# Fitting a nanobody to an acidic site on a PAS domain

A surface rich in carboxylates poses a chemical problem: these groups are well solvated, and a binder that covers them must replace the water it displaces. The site considered here, on a PAS domain-containing protein from Alphaproteobacteria, mixes acidic loops with polar and aliphatic side chains from neighbouring helices and a strand. The binder is a 113-residue nanobody (VHH). All structures are predictions, and every effect on binding is computed from them rather than measured.

Target sequence: MAYWDDLRGDREYPPPGEVDPNVIGDDWPNCAMLEIADPLADSRFHHVGAELLHGKQVPDEFRLRDCPQDTLLHYLTDYLSRTLDKGVPMSLGGEGKVVSGDLLYRSILLPLSSDGTQIDYVLGAANGRLVTGDDS

Starting nanobody: QVQLVESGGGLVQPGRSLRLSCAASGYTLSDKNMAWYRQAPGKQRELVASILRSGRIRYADSVKGRFTISRDNGKNTVYLQMNSLKPEDTAVYYCNVNTKRYWGQGTQVTVSS

Computed backbone of the complex, before any changes:
Amino acid sequence: MAYWDDLRGDREYPPPGEVDPNVIGDDWPNCAMLEIADPLADSRFHHVGAELLHGKQVPDEFRLRDCPQDTLLHYLTDYLSRTLDKGVPMSLGGEGKVVSGDLLYRSILLPLSSDGTQIDYVLGAANGRLVTGDDS
Amino acid sequence: QVQLVESGGGLVQPGRSLRLSCAASGYTLSDKNMAWYRQAPGKQRELVASILRSGRIRYADSVKGRFTISRDNGKNTVYLQMNSLKPEDTAVYYCNVNTKRYWGQGTQVTVSS
Repeated sequence: MAYWDDLRGDREYPPPGEVDPNVIGDDWPNCAMLEIADPLADSRFHHVGAELLHGKQVPDEFRLRDCPQDTLLHYLTDYLSRTLDKGVPMSLGGEGKVVSGDLLYRSILLPLSSDGTQIDYVLGAANGRLVTGDDS
Repeated sequence: QVQLVESGGGLVQPGRSLRLSCAASGYTLSDKNMAWYRQAPGKQRELVASILRSGRIRYADSVKGRFTISRDNGKNTVYLQMNSLKPEDTAVYYCNVNTKRYWGQGTQVTVSS
């Protein structure tokens, strides 16, 4: 949240080209960058951090329709439509099922705009921890 | 279901004026970022003017001083007043709400001698 506010300055939304993985640092594997399309299912991922996928393979042309359901990425993107309709940053947390058990997660979706006005990308971030089934 | 209706386009001579309207039904525009884009044949769609939910207004450099965007919340309508029209303003003009996902039919503006 703080990075997004700093990056946008006096614009309504920061441009996707100004998002710097090196500034985000250790959190970049927990991020995803999505180019918004219509229908929404055709939206394309430009980056998906490995922490969101739990080892699952994804296609080279990774679209929202291809998102595996038992992943942090799924929970992160599940409220994308609402975020776009409101046009403001949105956070959601909860409990979700993944391959290894129940995951307690936090997530945020951050709208971006290449022209500073109308949304055409979204930056997301999520993390979680196992709360049940932790046998490791 | 959101329906935005653009209107007010037409064929005019250079130097004349047109006023475009964007109206919605069943959908409140006052808490939305509204924008006008235009697309000439063979060109990419470009931002012309925007009015944000905060009231902040921006214009493309090519239209500054000639075009005025405004919002009438009582009529749930956004306007683009286009003065001193030039042939290079010829395009289909689109009203847009919040995101670049959906593009309606638009309204044709043609500026020709």

Residues are numbered sequentially along each chain, not by an antibody scheme. Every edit is to the nanobody, and each trial is compared with the baseline, the best design up to that point.

## N33D+T99I

N33 in CDR1 hydrogen-bonds to target E12, Y13 and Q118, while T99 in CDR3 rests against target L84 and I119. Per the model, N33D+T99I probably impairs recognition severely. No reliable pose emerges. Aspartate may repel E12 and isoleucine may crowd its neighbours, but the effects cannot be separated.

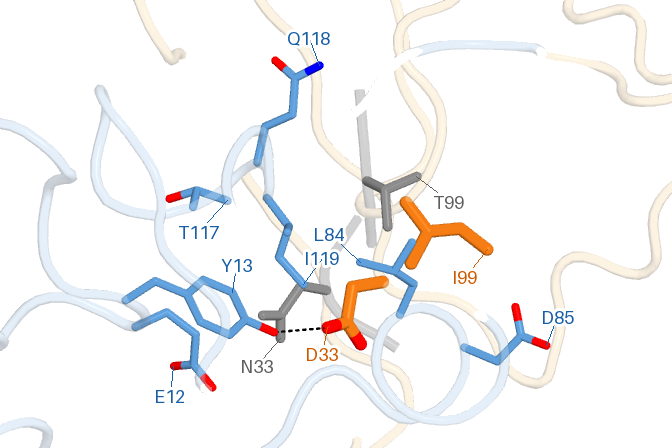
N33D+T99I near target E12, Y13, L84 and I119, with old side chains gray, new ones orange and target residues blue. Only one of the repeated predictions is pictured each time, with dashes for its possible hydrogen bonds; only those that persist from model to model count as bonds in the text.

## R53T+R101Y

R53 in CDR2 forms a salt bridge with target E12 and bonds to the backbone of K86 and G87. R101 in CDR3 pairs with target D38 and lies against I36 and L40. Replacing both probably weakens predicted binding greatly. The complex becomes uncertain, plausibly because the acidic surface loses positive partners.

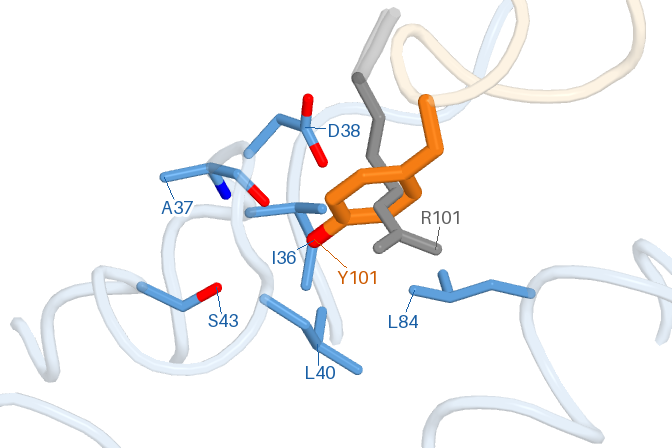
R101Y, overlaid on the baseline pose, near target I36, D38 and L40.

## R58S

R58 in CDR2 has no consistent contact with the target. The thing to know about R58S is that it leaves the modelled interaction essentially alone. Serine makes no lasting contact either, so this arginine seems dispensable. The baseline stands.

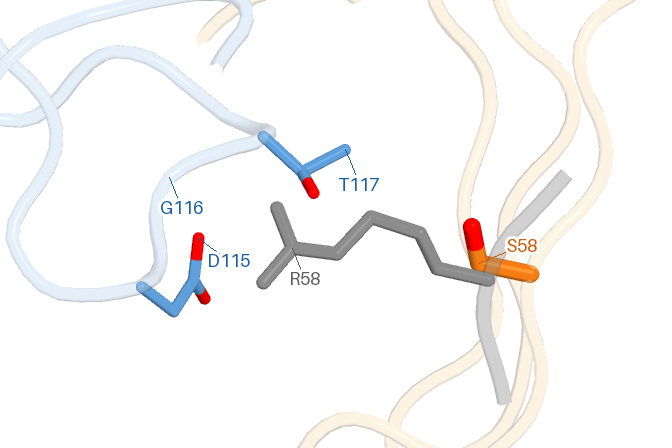
R58S with target D115, G116 and T117.

## N96R

N96 in CDR3 hydrogen-bonds to target Q118. With N96R, the binder appears in the prediction to bind far less tightly. It cannot be placed with confidence. Arginine may simply be too long for this position, however acidic the wider surface.

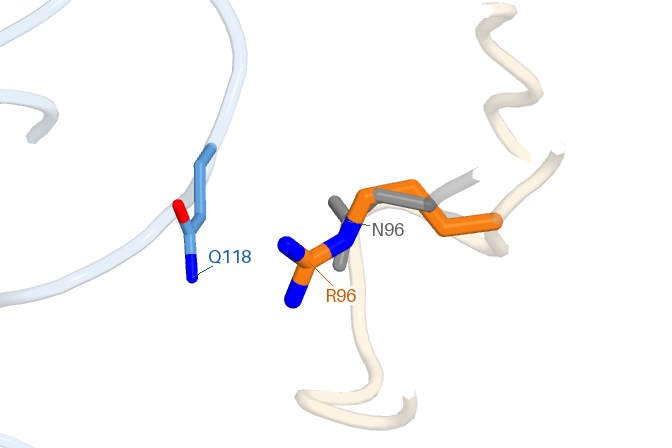
N96R beside target Q118.

## R58N

Here the unengaged R58 becomes a neutral amide. Versus the baseline, R58N is predicted to bind about equally well. Like serine, asparagine finds no stable partner, and the edit is not kept.

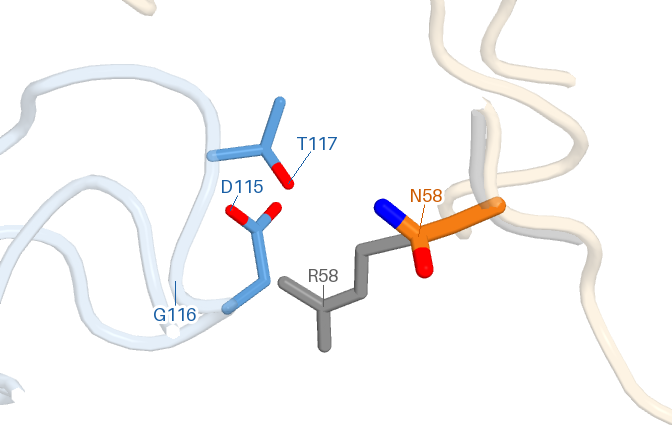
R58N with target D115, G116 and T117.

## K32Y+R56Q

K32 in CDR1 only grazes target D85, and R56 in CDR2 bonds to the backbone of target D10. Per the model, K32Y+R56Q probably impairs recognition greatly. No dependable pose results. Both edits remove positive charge, a possible cause, though neither can be singled out.

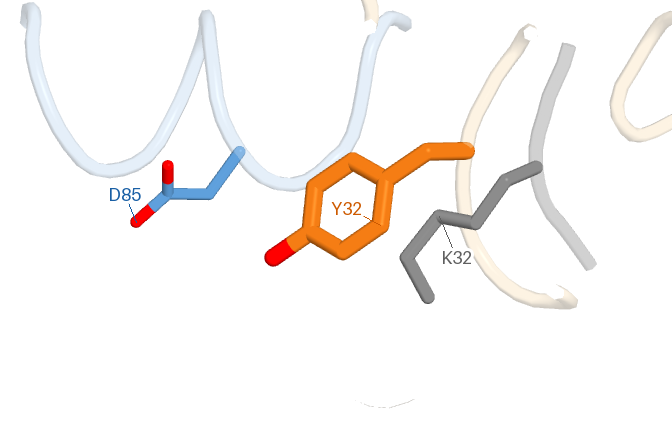
K32Y near target D85.

## L52D

L52 in CDR2 lies against target E12. L52D probably makes little difference to predicted binding. The aspartate brings a like charge close to E12, but binder L47 now meets target T117 and binder N96 presses against Q118, perhaps offsetting the repulsion. Leucine is retained.

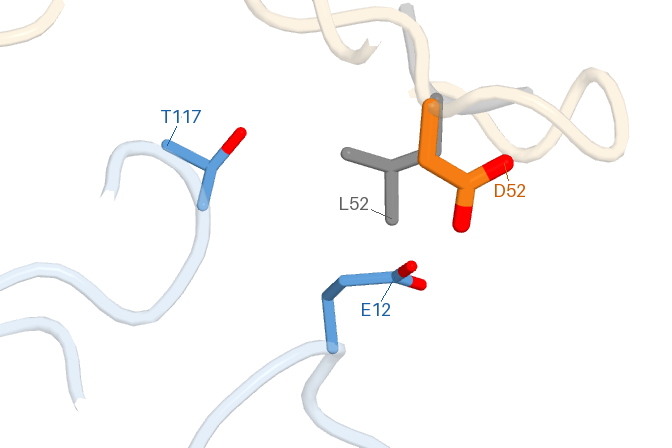
L52D with target E12 and T117.

## N96Q

This edit lengthens N96, a hydrogen-bond partner of target Q118, by one methylene. In the model, it greatly weakens the interaction. The pose is unresolved even though the amide is preserved. Taken with N96R, this suggests that the position has little room for a longer side chain.

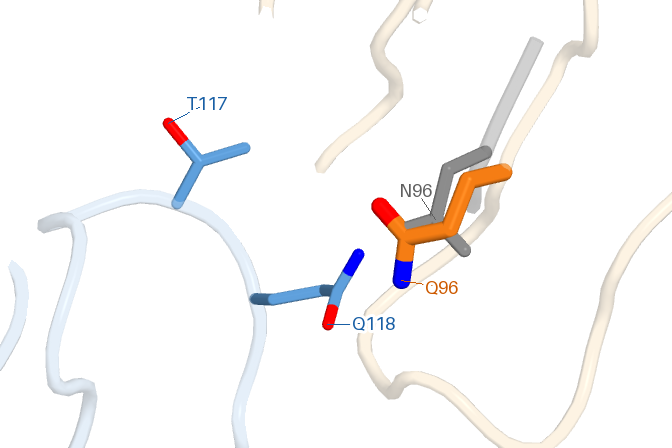
N96Q beside target T117 and Q118.

## N98H

N98 in CDR3 bonds to the backbone of target D85 and pairs its own main chain with that of I119. With N98H, the binder is expected to bind far less tightly. No convincing complex forms. The bulkier ring probably cannot reproduce the geometry of the amide.

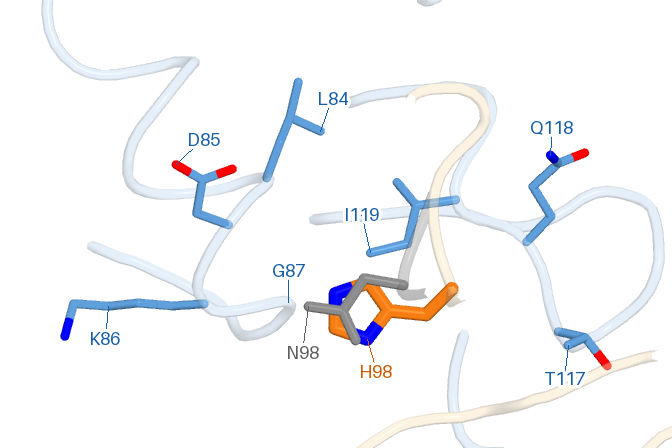
N98H among target L84, D85, Q118 and I119.

## N33M+S50D

N33 bonds to target E12, Y13 and Q118, whereas S50 in CDR2 merely brushes target T117. Versus the baseline, N33M+S50D is predicted to bind far worse. Its placement is uncertain. Methionine lacks the hydrogen-bonding amide and aspartate adds negative charge facing an acidic site, so either could be responsible.

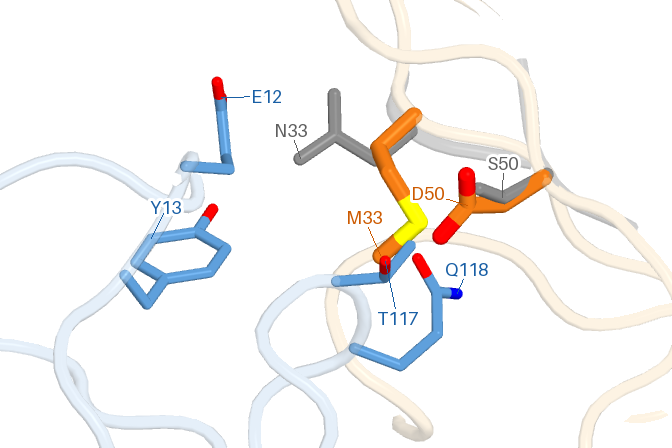
N33M+S50D, overlaid on the baseline pose, near target E12, Y13, T117 and Q118.

## M34T+R58Y

M34 in CDR1 makes only glancing contact with target Q118, and R58 has no regular partner. Per the model, M34T+R58Y probably enhances recognition, and it becomes the baseline. Neither new side chain engages the target appreciably. Instead, binder N33 gains a hydrogen bond to the backbone of target T117, and binder R53 one to Y13. The benefit may be an indirect adjustment of the loops, and cannot be credited to either edit alone.

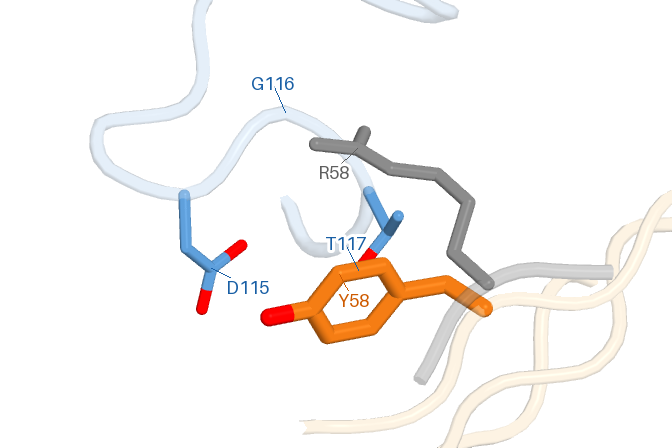
R58Y with target D115, G116 and T117.

## T99S

T99 sits against target L84 and I119. Removing its methyl group probably improves predicted binding, and T99S is carried forward. Serine keeps these contacts while the surroundings shift. Binder R101 leaves target I36 and its salt bridge with D38 to hydrogen-bond with S81, and binder Y37 settles against target D115, although N33 loses its bond to T117. The smaller side chain may let CDR3 seat more comfortably.

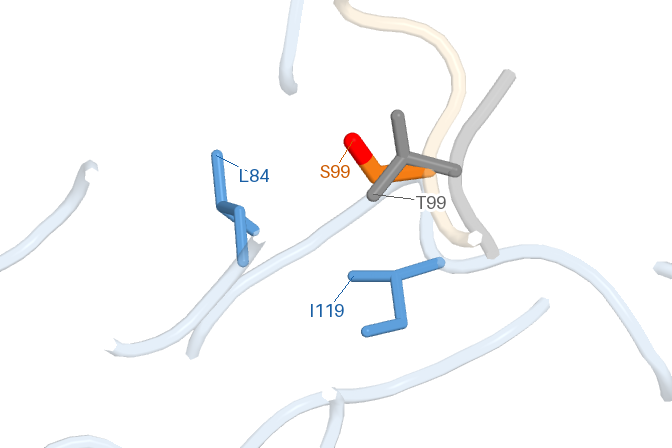
T99S beside target L84 and I119.

## N98K

N98 now bonds to the backbone of target L84 as well as D85, and still pairs with I119. The notable feature of N98K is how sharply it weakens the modelled interaction. No trustworthy pose remains. As with histidine, a larger residue seems unable to replace a short amide fitted to the target's main chain.

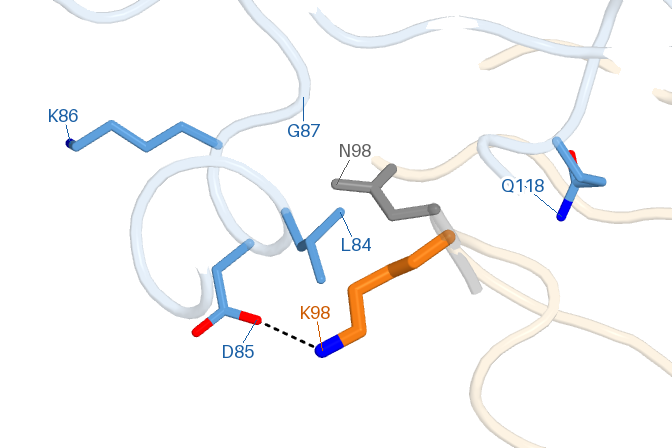
N98K near target L84, D85, K86 and G87.

## T34V+A35L

In CDR1, T34 scarcely reaches target Q118, while A35 lies directly against it. With T34V+A35L, the binder appears to bind far less tightly in the model. The complex is poorly defined. Leucine could crowd Q118, although the loss of the threonine hydroxyl may also matter.

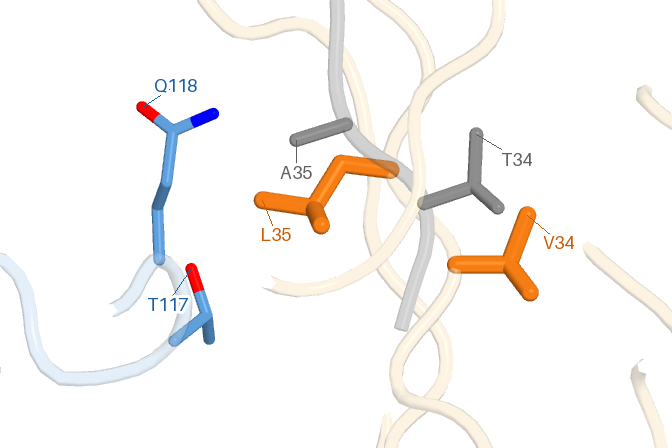
T34V+A35L near target T117 and Q118.

## L52N+R101Y

In the current baseline, L52 rests on target T117. R101 lies along target L40, S81 and L84, hydrogen-bonding to S81 and forming a salt bridge with D85. Versus that design, L52N+R101Y is predicted to bind far worse. N52 bonds to target E12 and Y101 lies against D38, P39, L40 and L84, but the polar contacts of the arginine vanish. Binder Y27 also loses D85, and binder W103 its bond to D38. Since position 52 earlier tolerated aspartate, R101Y is the likelier cause, though it is never tested alone.

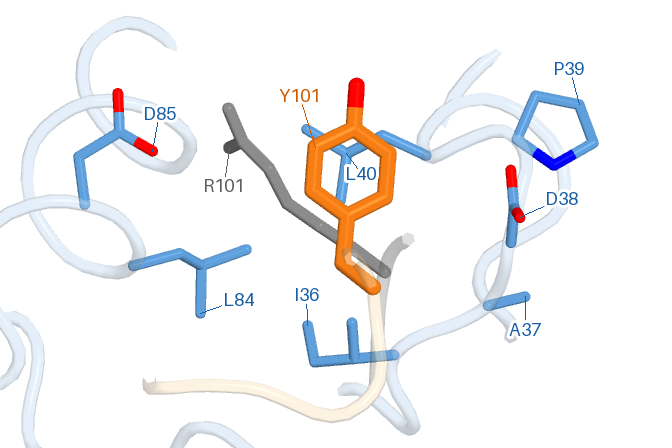
R101Y near target D38, P39, L40, L84 and D85.

## N33L

N33 hydrogen-bonds to target E12 and, through a backbone contact, to Q118. Per the model, N33L probably impairs recognition severely. No reliable pose is found. Leucine is close in size but cannot hydrogen-bond through its side chain, which suggests a need for the neutral amide, consistent with the paired edits containing N33D and N33M.

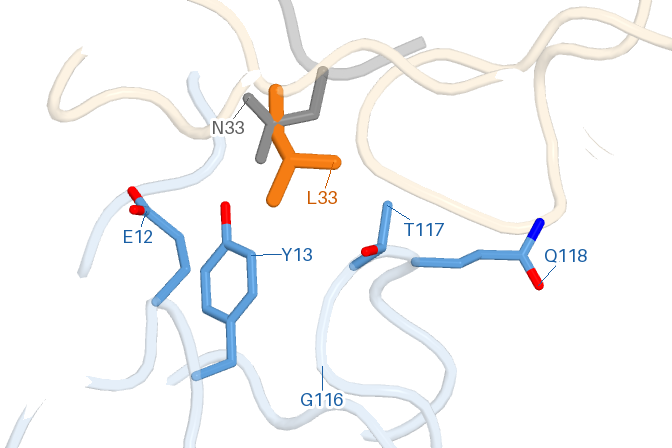
N33L among target E12, Y13, T117 and Q118.

## K32F

K32 lies at the margin of target D85. K32F probably impairs predicted binding. Phenylalanine is just as peripheral, and binder N33 regains its bond to T117, but binder Y27, Y37 and S99 lose close contact with target D85, D115 and L84, respectively. Lysine may supply longer-range attraction, or an aromatic ring may disturb the loop; either would also fit K32Y+R56Q.

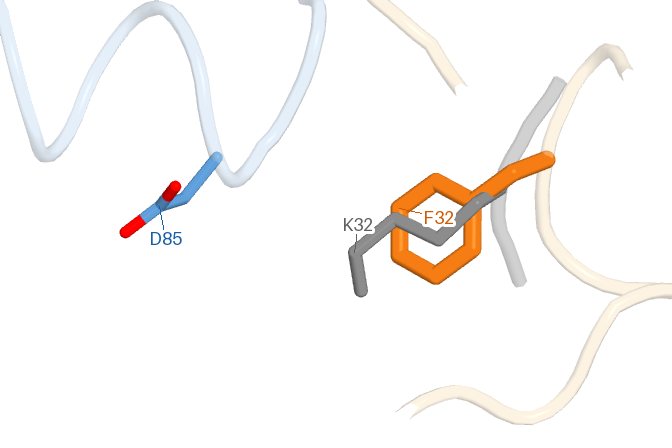
K32F near target D85.

## K100P

K100 in CDR3 forms salt bridges with target D115 and D120, lies against Q118 and pairs its backbone with I119. In the model, K100P greatly weakens the interaction. Proline touches target I36, Q118 and D120, but the salt bridges and backbone pairing disappear, as expected for a residue with neither charge nor a backbone NH. Binder N33 exchanges E12 and Q118 for Y13 and T117, and A35 loses Q118. A new bond from binder S54 to E12 evidently does not compensate.

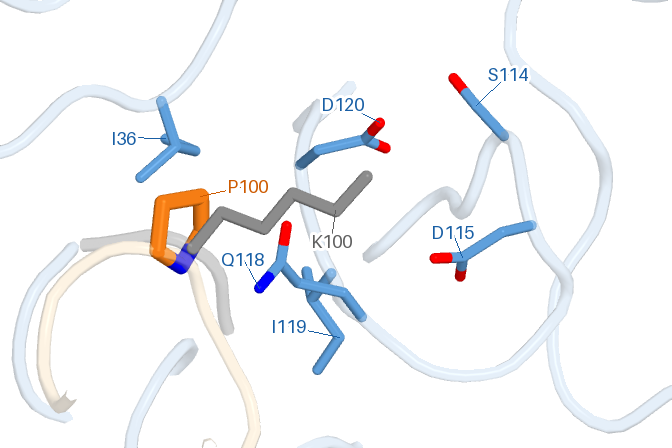
K100P near target I36, D115, Q118, I119 and D120.

## The resulting design

The best design carries M34T+R58Y+T99S. It is predicted to bind far better than the starting nanobody, and its interface is modelled with confidence.

Final sequence: QVQLVESGGGLVQPGRSLRLSCAASGYTLSDKNTAWYRQAPGKQRELVASILRSGRIYYADSVKGRFTISRDNGKNTVYLQMNSLKPEDTAVYYCNVNSKRYWGQGTQVTVSS

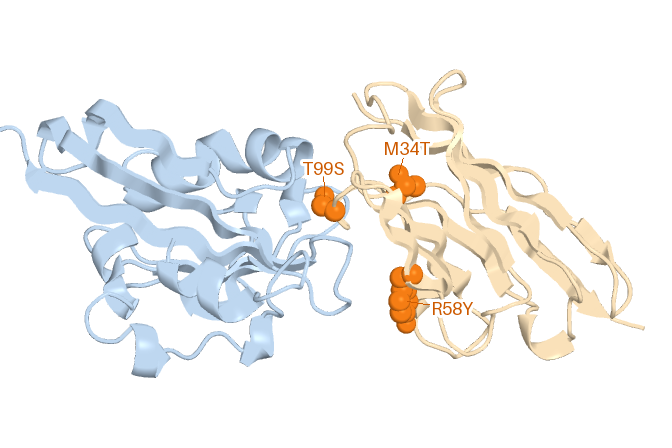
The final complex, with the target pale blue, the binder pale orange and side chains that differ from the start as orange spheres.

## What this target wants from a binder

The predictions favor a CDR3 that pairs with the main chain of target I119 through binder N98 and K100, and that meets carboxylates with well-placed positive charges: K100 at D115 and D120, and R101 at D85. In CDR2, R53 does the same at target E12, although the arginines were replaced only in paired edits. Binder Y27, Y37 and W103 add contacts with target D85, D115 and D38, but were not varied.

Short, neutral amides are favored at binder positions 33, 96 and 98, facing target E12, Q118 and the L84–D85 backbone, respectively. Serine is preferred to threonine at 99, and alanine at 35 and lysine at 32 are best retained. Positions 52 and 58 appear more tolerant, and threonine at 34 with tyrosine at 58 is favored as a pair.

The predictions argue against longer or bulkier residues at 96 and 98, a hydrophobic residue at 33, an aromatic ring at 32 and proline at 100. Even on this acidic surface, added positive charge is disfavored where it displaces a closely fitted amide.